Side-chain swaps in an antibody Fv against a PilZ domain protein

The starting design was an antibody Fv modelled against a PilZ domain-containing protein from Gammaproteobacteria. All structures here were computed, and every change in binding comes from a structure predictor's rating of the interface, not from an experiment.

Target: MNDFSEKRSFYRMAVNGPVKFRVNGDSAVSTGSVLNLSSSGLLIASEQEVPVNSSMTVQITPTQAITPPLTAQVEVVRNEPDSSVGNRIACRIIKLLADDEAGPGFP

Starting Fv: VH: QVQLVQSGAELKKPGSSVKVSCKASGYTFTDHYINWVKQAPGQGLEWIGRINAGNDETHYNQDFKDKATLTVDKSTNTAYMELSSLRSEDTAVYYCARDRSNFPADWGQGTLVTVSS VL: DIQMTQSPSTLSASVGDRVTITCKASENVIIALSWYQQKPGKAPKLLIYGASNLHTGVPSRFSGSGSGTDFTLTISSLQPDDFATYYCGQSFYYPFTFGQGTKVEVK

Backbone model:
């Protein structure tokens, strides 16, 4: 494996991992996993169905220690049932959150 | 208000070590990372690493893995960076900085470490 | 490691000028990009976090934009207090990395 191929593999693997999320206004924290993360959005797999247009706070904990945990405010743009993963939840990333913006009790 | 106060300037000989302190106040120390950043004279910023003050989880820039050791003392709300086997190229101002969601945000005043024979 | 390339390296400007500084990341850093101001003998000061969010106490003439790999800091009307060196920094991938800096100096 050449150096360039190995680096791209690390970066792709860094965006996989567990995610915690809370719909704004709720007290409950749900769990899932990251299916995809890009500059345009976040795709989550979860047993929890989330209505389109929900605003929520998410925290991604990468499986590989190449990236730090990521906390963000997102908006749900699509929720599609999927027999293998429960729901595929597509989110638009609104902003990365500072420590004091995540709200009490989150994650 | 968040405040990070660093220890004073150090003049060291090659081959020695130095331990720089960073005392935090104005927030819950164990809830945040402390970053360490090097700035050599006339140069830009170079990230050394960071430490989670709550659980000691530490991430190092590979270039500093054998140079710097990061620790915290929860009882005094103080972060430490020890630089070993000092060489002239270790001469720099060293900053500590508290994270704000992975962004170094609140910075100490800096500590000048000078290494000369 | 993610290389952050700022341009220009030095910029001569007058009070009242609109100043634009660019920062290009070698890999996609989403919006995990910050801007710092540093004056001689002083610590860096956070201006912008999350690519576009103004840090508390920073004047509204500062703004940030971009996502992915291309980012811009804009000062809408340069003030005497704004002559300084500016750094971008990414915190999406370990190690965190900074641009080389842009010195904004009096024309």

Binder residues and swaps carry HC (heavy chain) or LC (light chain), numbered sequentially along each chain; unlabelled residues are the target's. CDR-L3 lay along the Ile66–Pro68 loop, CDR-L1 reached Leu37 and the Ile93–Leu96 strand, and CDR-H3 spanned Pro68, Pro69 and Leu96 through Asp100. Each round was built on and compared with the reference, the best design up to then.

1. LC Y93H changed a CDR-L3 tyrosine that rested against Tyr11 and Thr67. The predicted interface was plausibly more stable, and this became the reference. The histidine left Tyr11, touched Ile66 and Thr67, and hydrogen-bonded to Thr67. A smaller ring with polar nitrogens suits a threonine neighbour, and that bond probably outweighed the loss of Tyr11.

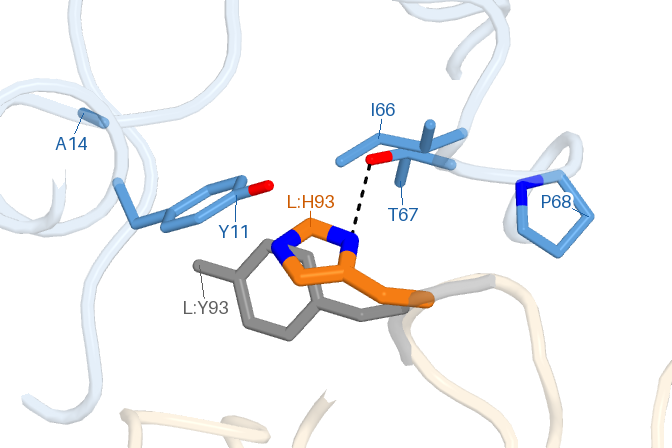
LC Y93H near Tyr11, Ile66 and Thr67, with the old side chain gray, the new one orange and target residues blue. Only one of the repeated predictions is pictured each time, with dashes for its possible hydrogen bonds; the text goes by what most predictions agree on, which may be fewer bonds.

2. HC D99K, LC I30V, LC I31V and LC Y94S came together. HC Asp99 sat near the target's own Asp99, LC Ile30 touched Leu37–Ser39, and LC Ile31 touched Ile93, Lys95 and Leu96. LC Tyr94 lay against Ile66 and Pro68, with a backbone hydrogen bond to Ile66. The set sharply reduced predicted binding and was dropped. No reliable pose emerged. Trimming three packing side chains may have removed too much surface, but no single swap could be blamed.

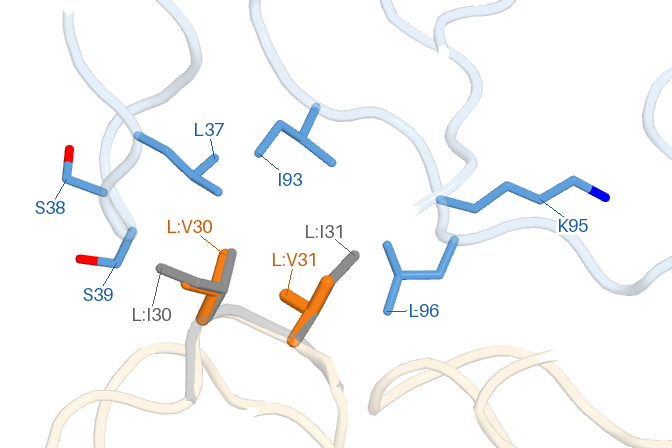
LC I30V and LC I31V laid onto the earlier pose, near Leu37, Ser38, Ile93 and Leu96.

3. LC I31L and LC H93L replaced the isoleucine on Ile93, Lys95 and Leu96 and the histidine bonded to Thr67. The variant's modelled hold on the target was weaker, so the reference stayed. LC Leu31 reached only Leu96, and LC Leu93 only Ile66. Leucine branches differently from isoleucine and has no side-chain hydrogen-bonding group, so either swap could have contributed.

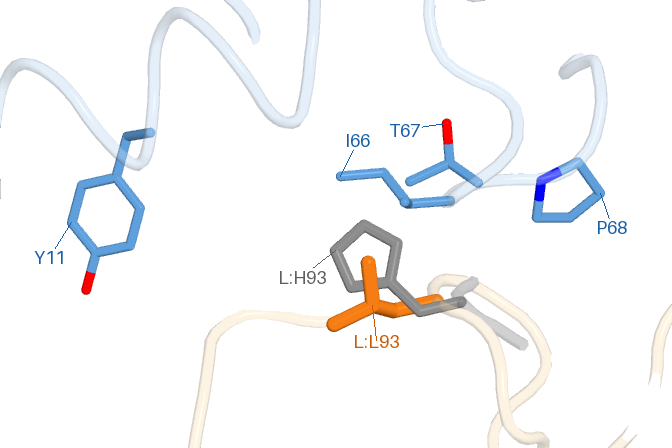
LC H93L beside Ile66, Thr67 and Pro68.

4. LC I30V alone shortened the CDR-L1 residue touching Leu37, Ser38 and Ser39. The predicted association seemed to hold, and the reference was unchanged. Valine kept Leu37, while framework LC Ser67 picked up Ser39. The hydrophobic contact was apparently the useful part, and this swap alone did not explain round 2.

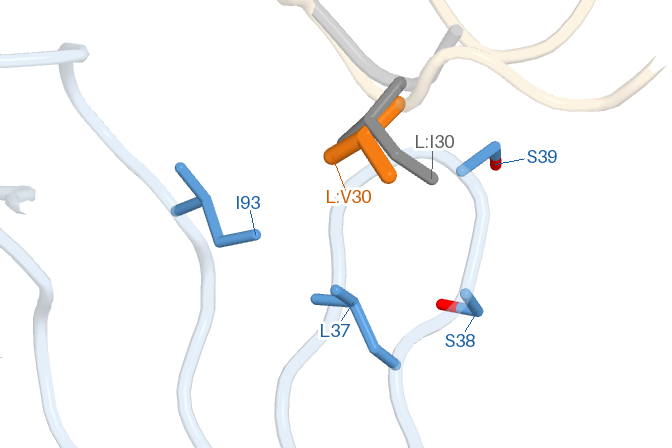
LC I30V beside Leu37, Ser38 and Ser39.

5. LC H93F put a nonpolar ring in place of the histidine on Ile66 and Thr67. Predicted binding was down against the reference, and the swap was discarded. Phenylalanine touched Tyr11 and Thr67, as the original tyrosine had, with no hydrogen bond, and LC Phe92 lost Leu70. This suggested that histidine's polarity mattered more than simply having a ring.

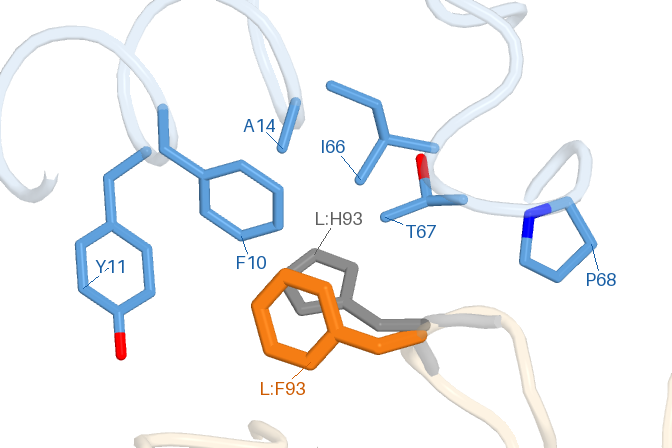
LC H93F near Tyr11, Ile66 and Thr67.

6. HC D99E and HC S101K altered CDR-H3. The aspartate sat near the target's Asp99, while the serine touched Ala98 and hydrogen-bonded to that same Asp99 through its backbone. The computed interface was plausibly less stable, and neither swap was kept. HC Glu99 had no lasting contact. HC Lys101 kept Ala98 and formed a salt bridge with Glu101, but the backbone bond went, as did LC Phe92's contact with Thr67. An exposed salt bridge may have been too little compensation.

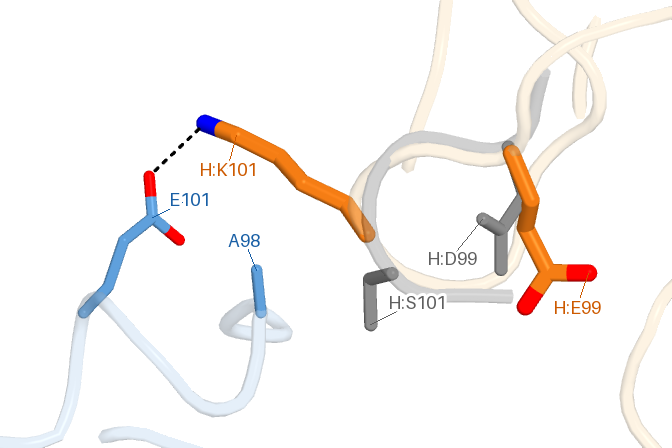
HC S101K and HC D99E near Ala98 and Glu101, with the old binder laid onto the new pose.

7. This round combined HC H32Y, HC N102M, LC I31Y and LC H93M. HC His32 hydrogen-bonded to Asp99, and HC Asn102 touched Pro68 and bonded to Pro69's backbone. LC Ile31 lay on the Ile93–Leu96 strand, and LC His93 bonded to Thr67. Predicted binding fell steeply, and the reference stood. HC Tyr32 lost steady contact, HC Met102 touched Pro68 and Leu70, LC Tyr31 lost Lys95, and LC Met93 only grazed its loop. Three hydrogen bonds had gone, a likely cost that extra hydrophobic bulk did not repay.

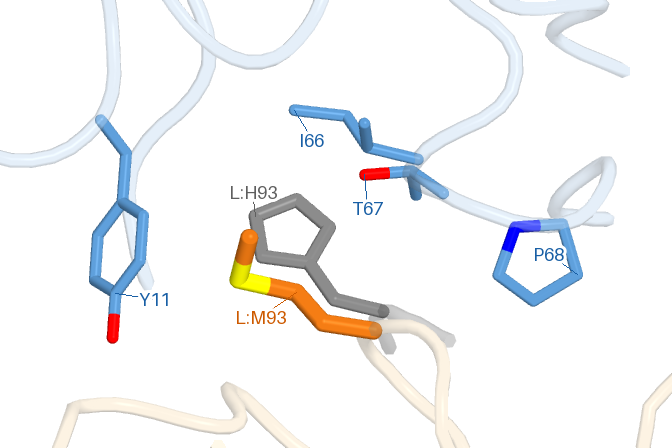
LC H93M beside Ile66, Thr67 and Pro68.

8. HC H32Y returned with HC R100L, HC N102A and LC N53D. HC His32 and HC Asn102 hydrogen-bonded to Asp99 and Pro69 respectively, HC Arg100 touched Ala98 and paired with Asp100, and LC Asn53 touched Lys95. The modelled hold was much weaker, and the set was dropped. All four new residues still touched the target, but the salt bridge and both hydrogen bonds were gone. Packing alone seemed insufficient, and LC Asp53 formed no salt bridge with Lys95.

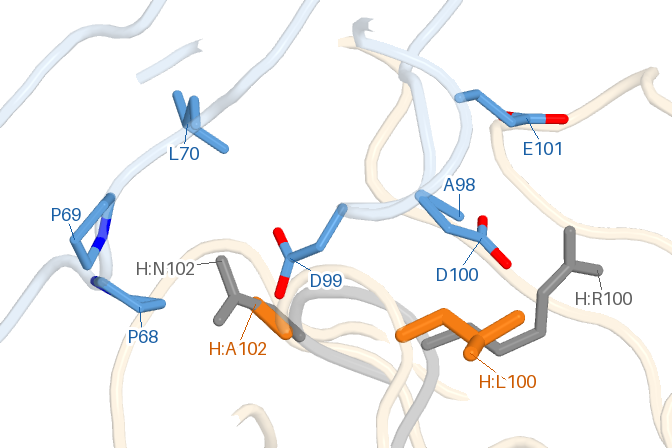
HC R100L and HC N102A near Pro68, Pro69, Ala98 and Asp100.

9. LC A32K and LC Y49N changed an alanine that brushed Leu96 and a framework tyrosine that lay against Glu101 and hydrogen-bonded to it. The predicted association seemed to deteriorate badly, so neither was kept. LC Lys32 reached Leu70 and Leu96, LC Asn49 had no steady partner, and LC Phe92 lost Leu70. Pushing a charge between two leucines was a plausible cause, though it was not tested alone.

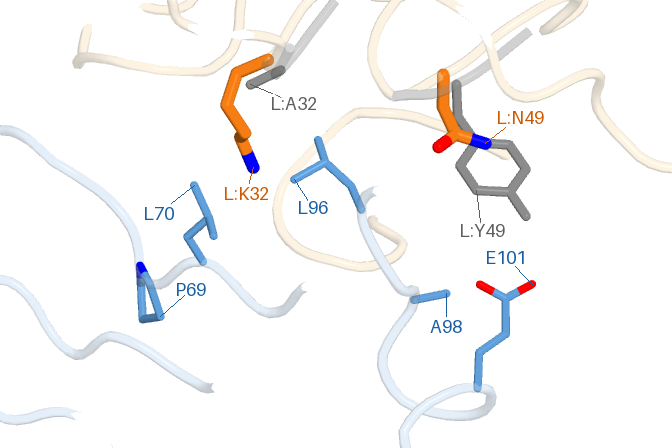
LC A32K and LC Y49N near Leu70, Leu96 and Glu101.

10. LC Y49H shortened that same tyrosine on Glu101. Predicted binding was about flat, and the reference stayed. Histidine made no steady contact, so the tyrosine's hydrogen bond was apparently dispensable. That pointed toward the lysine in round 9, although asparagine might behave differently from histidine.

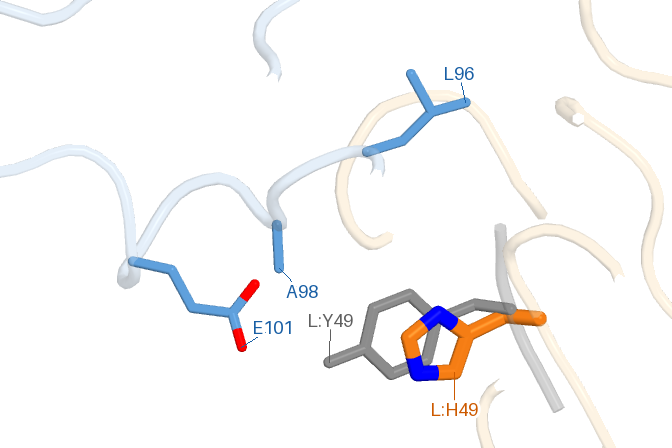
LC Y49H near Leu96, Ala98 and Glu101.

11. LC Y49W and LC Y94S replaced two tyrosines, one on Glu101 and the other on Ile66 and Pro68. The modelled interface was plausibly far less stable, and both were discarded. There was no trustworthy pose to inspect. LC Y94S had also been in round 2, which cast suspicion on removing that ring, but tryptophan's bulk could have contributed.

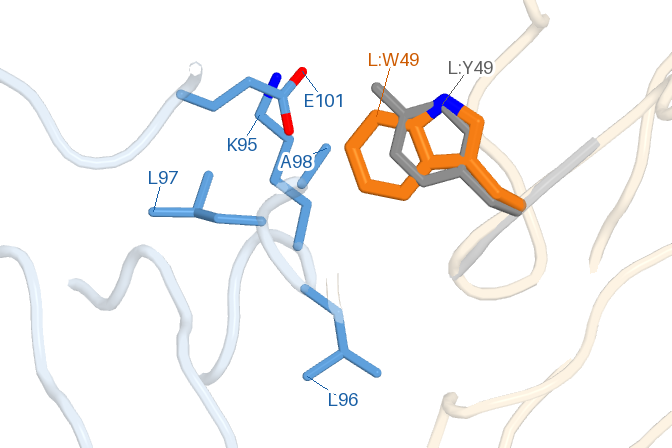
LC Y49W laid onto the earlier pose, near Leu96, Ala98 and Glu101.

12. LC E27F changed a CDR-L1 glutamate with no steady target contact in the reference. It reduced predicted binding and was not kept. Phenylalanine found no partner either, while LC His93 lost its packing against Ile66 and Thr67. The effect may have been indirect; the contacts did not show how it arose.

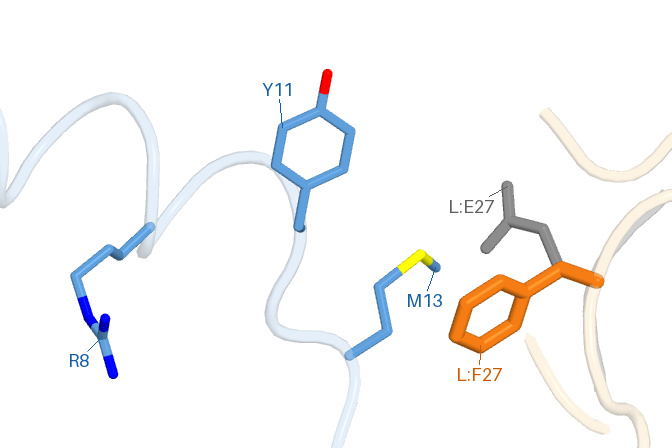
LC E27F with Arg8, Tyr11 and Met13.

13. LC G50L added a side chain to a CDR-L2 glycine that just skimmed Leu96. The predicted hold was far weaker, and the reference stood. No dependable pose was found. Leucine against leucine sounds attractive, but there was probably no room, or the loop needed a backbone shape that favors glycine.

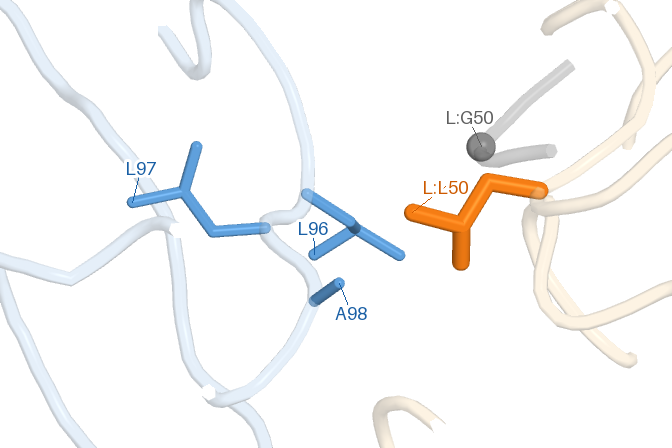
LC G50L beside Leu96, Leu97 and Ala98.

14. HC S101G and LC Y49R replaced the serine on Ala98 and Asp99 and the tyrosine on Glu101. The computed association seemed to improve, and the pair became the reference. LC Arg49 formed a salt bridge with Glu101, and HC Arg100 gained one too. HC Gly101 only brushed Leu97 and Ala98, while HC Phe103 gained Leu96. Long cationic side chains suit this acidic helix, and glycine may have let CDR-H3 settle, but their contributions were not separated.

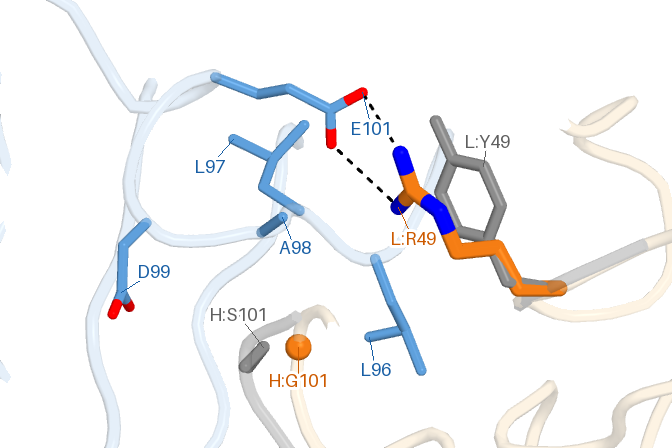
LC Y49R and HC S101G near Leu97, Ala98, Asp99 and Glu101.

15. HC A53P changed a CDR-H2 alanine with no lasting target contact. Predicted binding was essentially level, so the reference stayed. Proline also sat clear of the target, which probably explained the tolerance; LC Asn28 lost a contact with Ser39 at no evident cost.

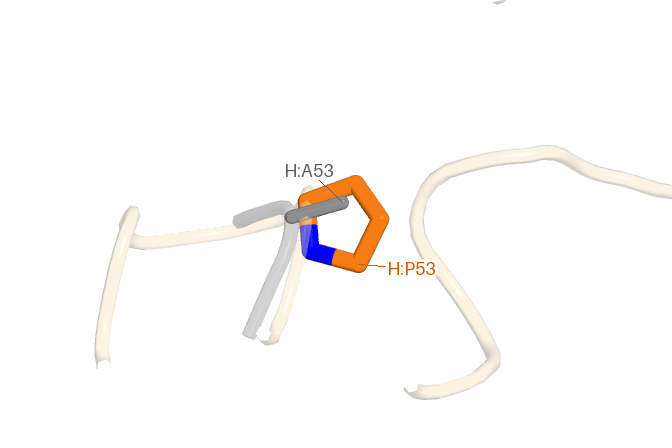
HC A53P, with no target residue close enough to draw.

16. HC D56G, LC I30V, LC N53E and LC Y94F came together. HC Asp56 had no steady partner, LC Ile30 touched Leu37 and Ser38, LC Asn53 grazed Lys95, and LC Tyr94 lay on Ile66 and Pro68. The predicted interface was plausibly more stable, and all four were carried forward. LC Phe94 kept both contacts and the backbone bond, so the hydroxyl appeared unnecessary. LC Val30 kept Leu37, and LC Asn28 gained a hydrogen bond to Ser38's backbone. HC Gly56 made no contact, and LC Glu53 sat near the like-charged Glu101. The new bond may have helped, but no swap could be credited individually.

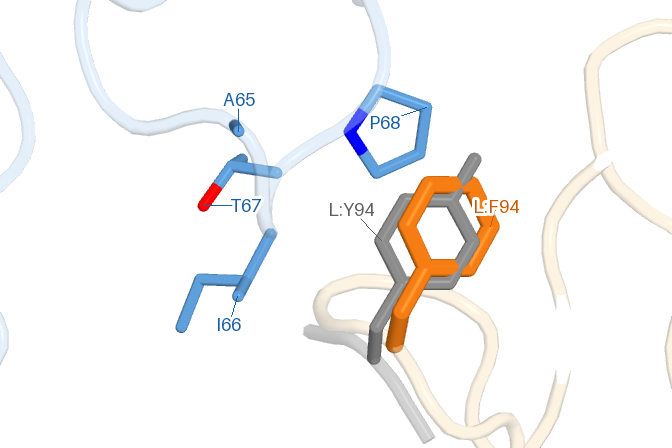
LC Y94F beside Ile66, Thr67 and Pro68.

17. HC R50G, LC N28S, LC S91H and LC F94V were next. HC Arg50 and LC Ser91 grazed Pro68, LC Asn28 bonded to Ser38, and LC Phe94 lay on Ile66 and Pro68. They greatly reduced predicted binding and were dropped. The pose shifted, HC Gly50 and LC His91 made no steady contact, and LC Ser28 merely brushed Ser39. LC Val94 kept Ile66 but lost Pro68 and the backbone bond. New heavy-chain contacts with that loop apparently could not compensate.

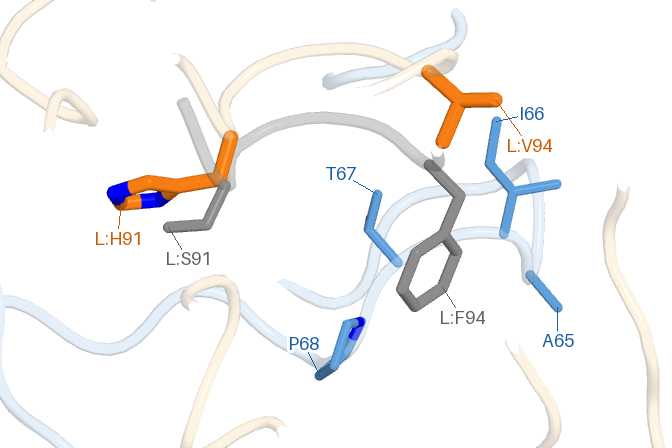
LC F94V and LC S91H near Ile66, Thr67 and Pro68.

The best design was the one from round 16, with a confidently modelled interface and far better predicted binding than the start. It carried HC D56G and HC S101G, plus LC I30V, LC Y49R, LC N53E, LC Y93H and LC Y94F.

Final Fv: VH: QVQLVQSGAELKKPGSSVKVSCKASGYTFTDHYINWVKQAPGQGLEWIGRINAGNGETHYNQDFKDKATLTVDKSTNTAYMELSSLRSEDTAVYYCARDRGNFPADWGQGTLVTVSS VL: DIQMTQSPSTLSASVGDRVTITCKASENVVIALSWYQQKPGKAPKLLIRGASELHTGVPSRFSGSGSGTDFTLTISSLQPDDFATYYCGQSFHFPFTFGQGTKVEVK

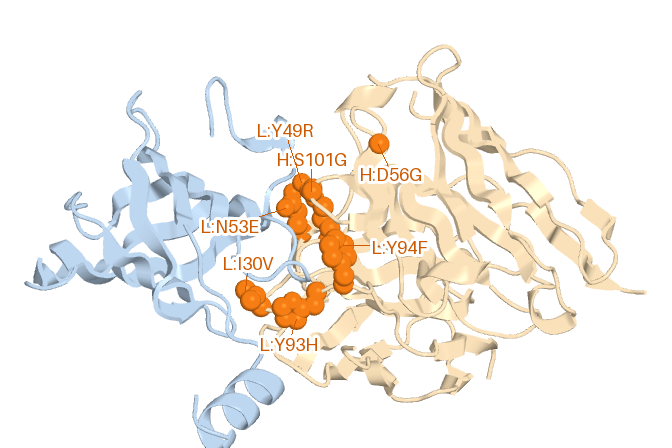
The final complex, with the target pale blue, the binder pale orange and the side chains that differ from the start as orange spheres.

On the Ile66–Pro69 loop, the predictions favored histidine at LC 93 bonded to Thr67, an aromatic ring at LC 94 over Ile66 and Pro68, and HC Asn102 bonded to Pro69's backbone. On the hydrophobic surface, they favored isoleucine or valine at LC 30 for Leu37 and isoleucine at LC 31 for Ile93–Leu96. LC Phe92, LC Phe96 and HC Phe103 added packing but were never varied. At the acidic Asp100–Glu101 end, they favored arginines at HC 100 and LC 49.

The clearest things to avoid were leucine at LC 50 and phenylalanine at LC 27 or LC 93, each tested alone. With less certainty, since these came in combinations, the predictions also disfavored a small residue at LC 94, lysine at LC 32, and trading the polar contacts of CDR-H3 for plain hydrophobic packing.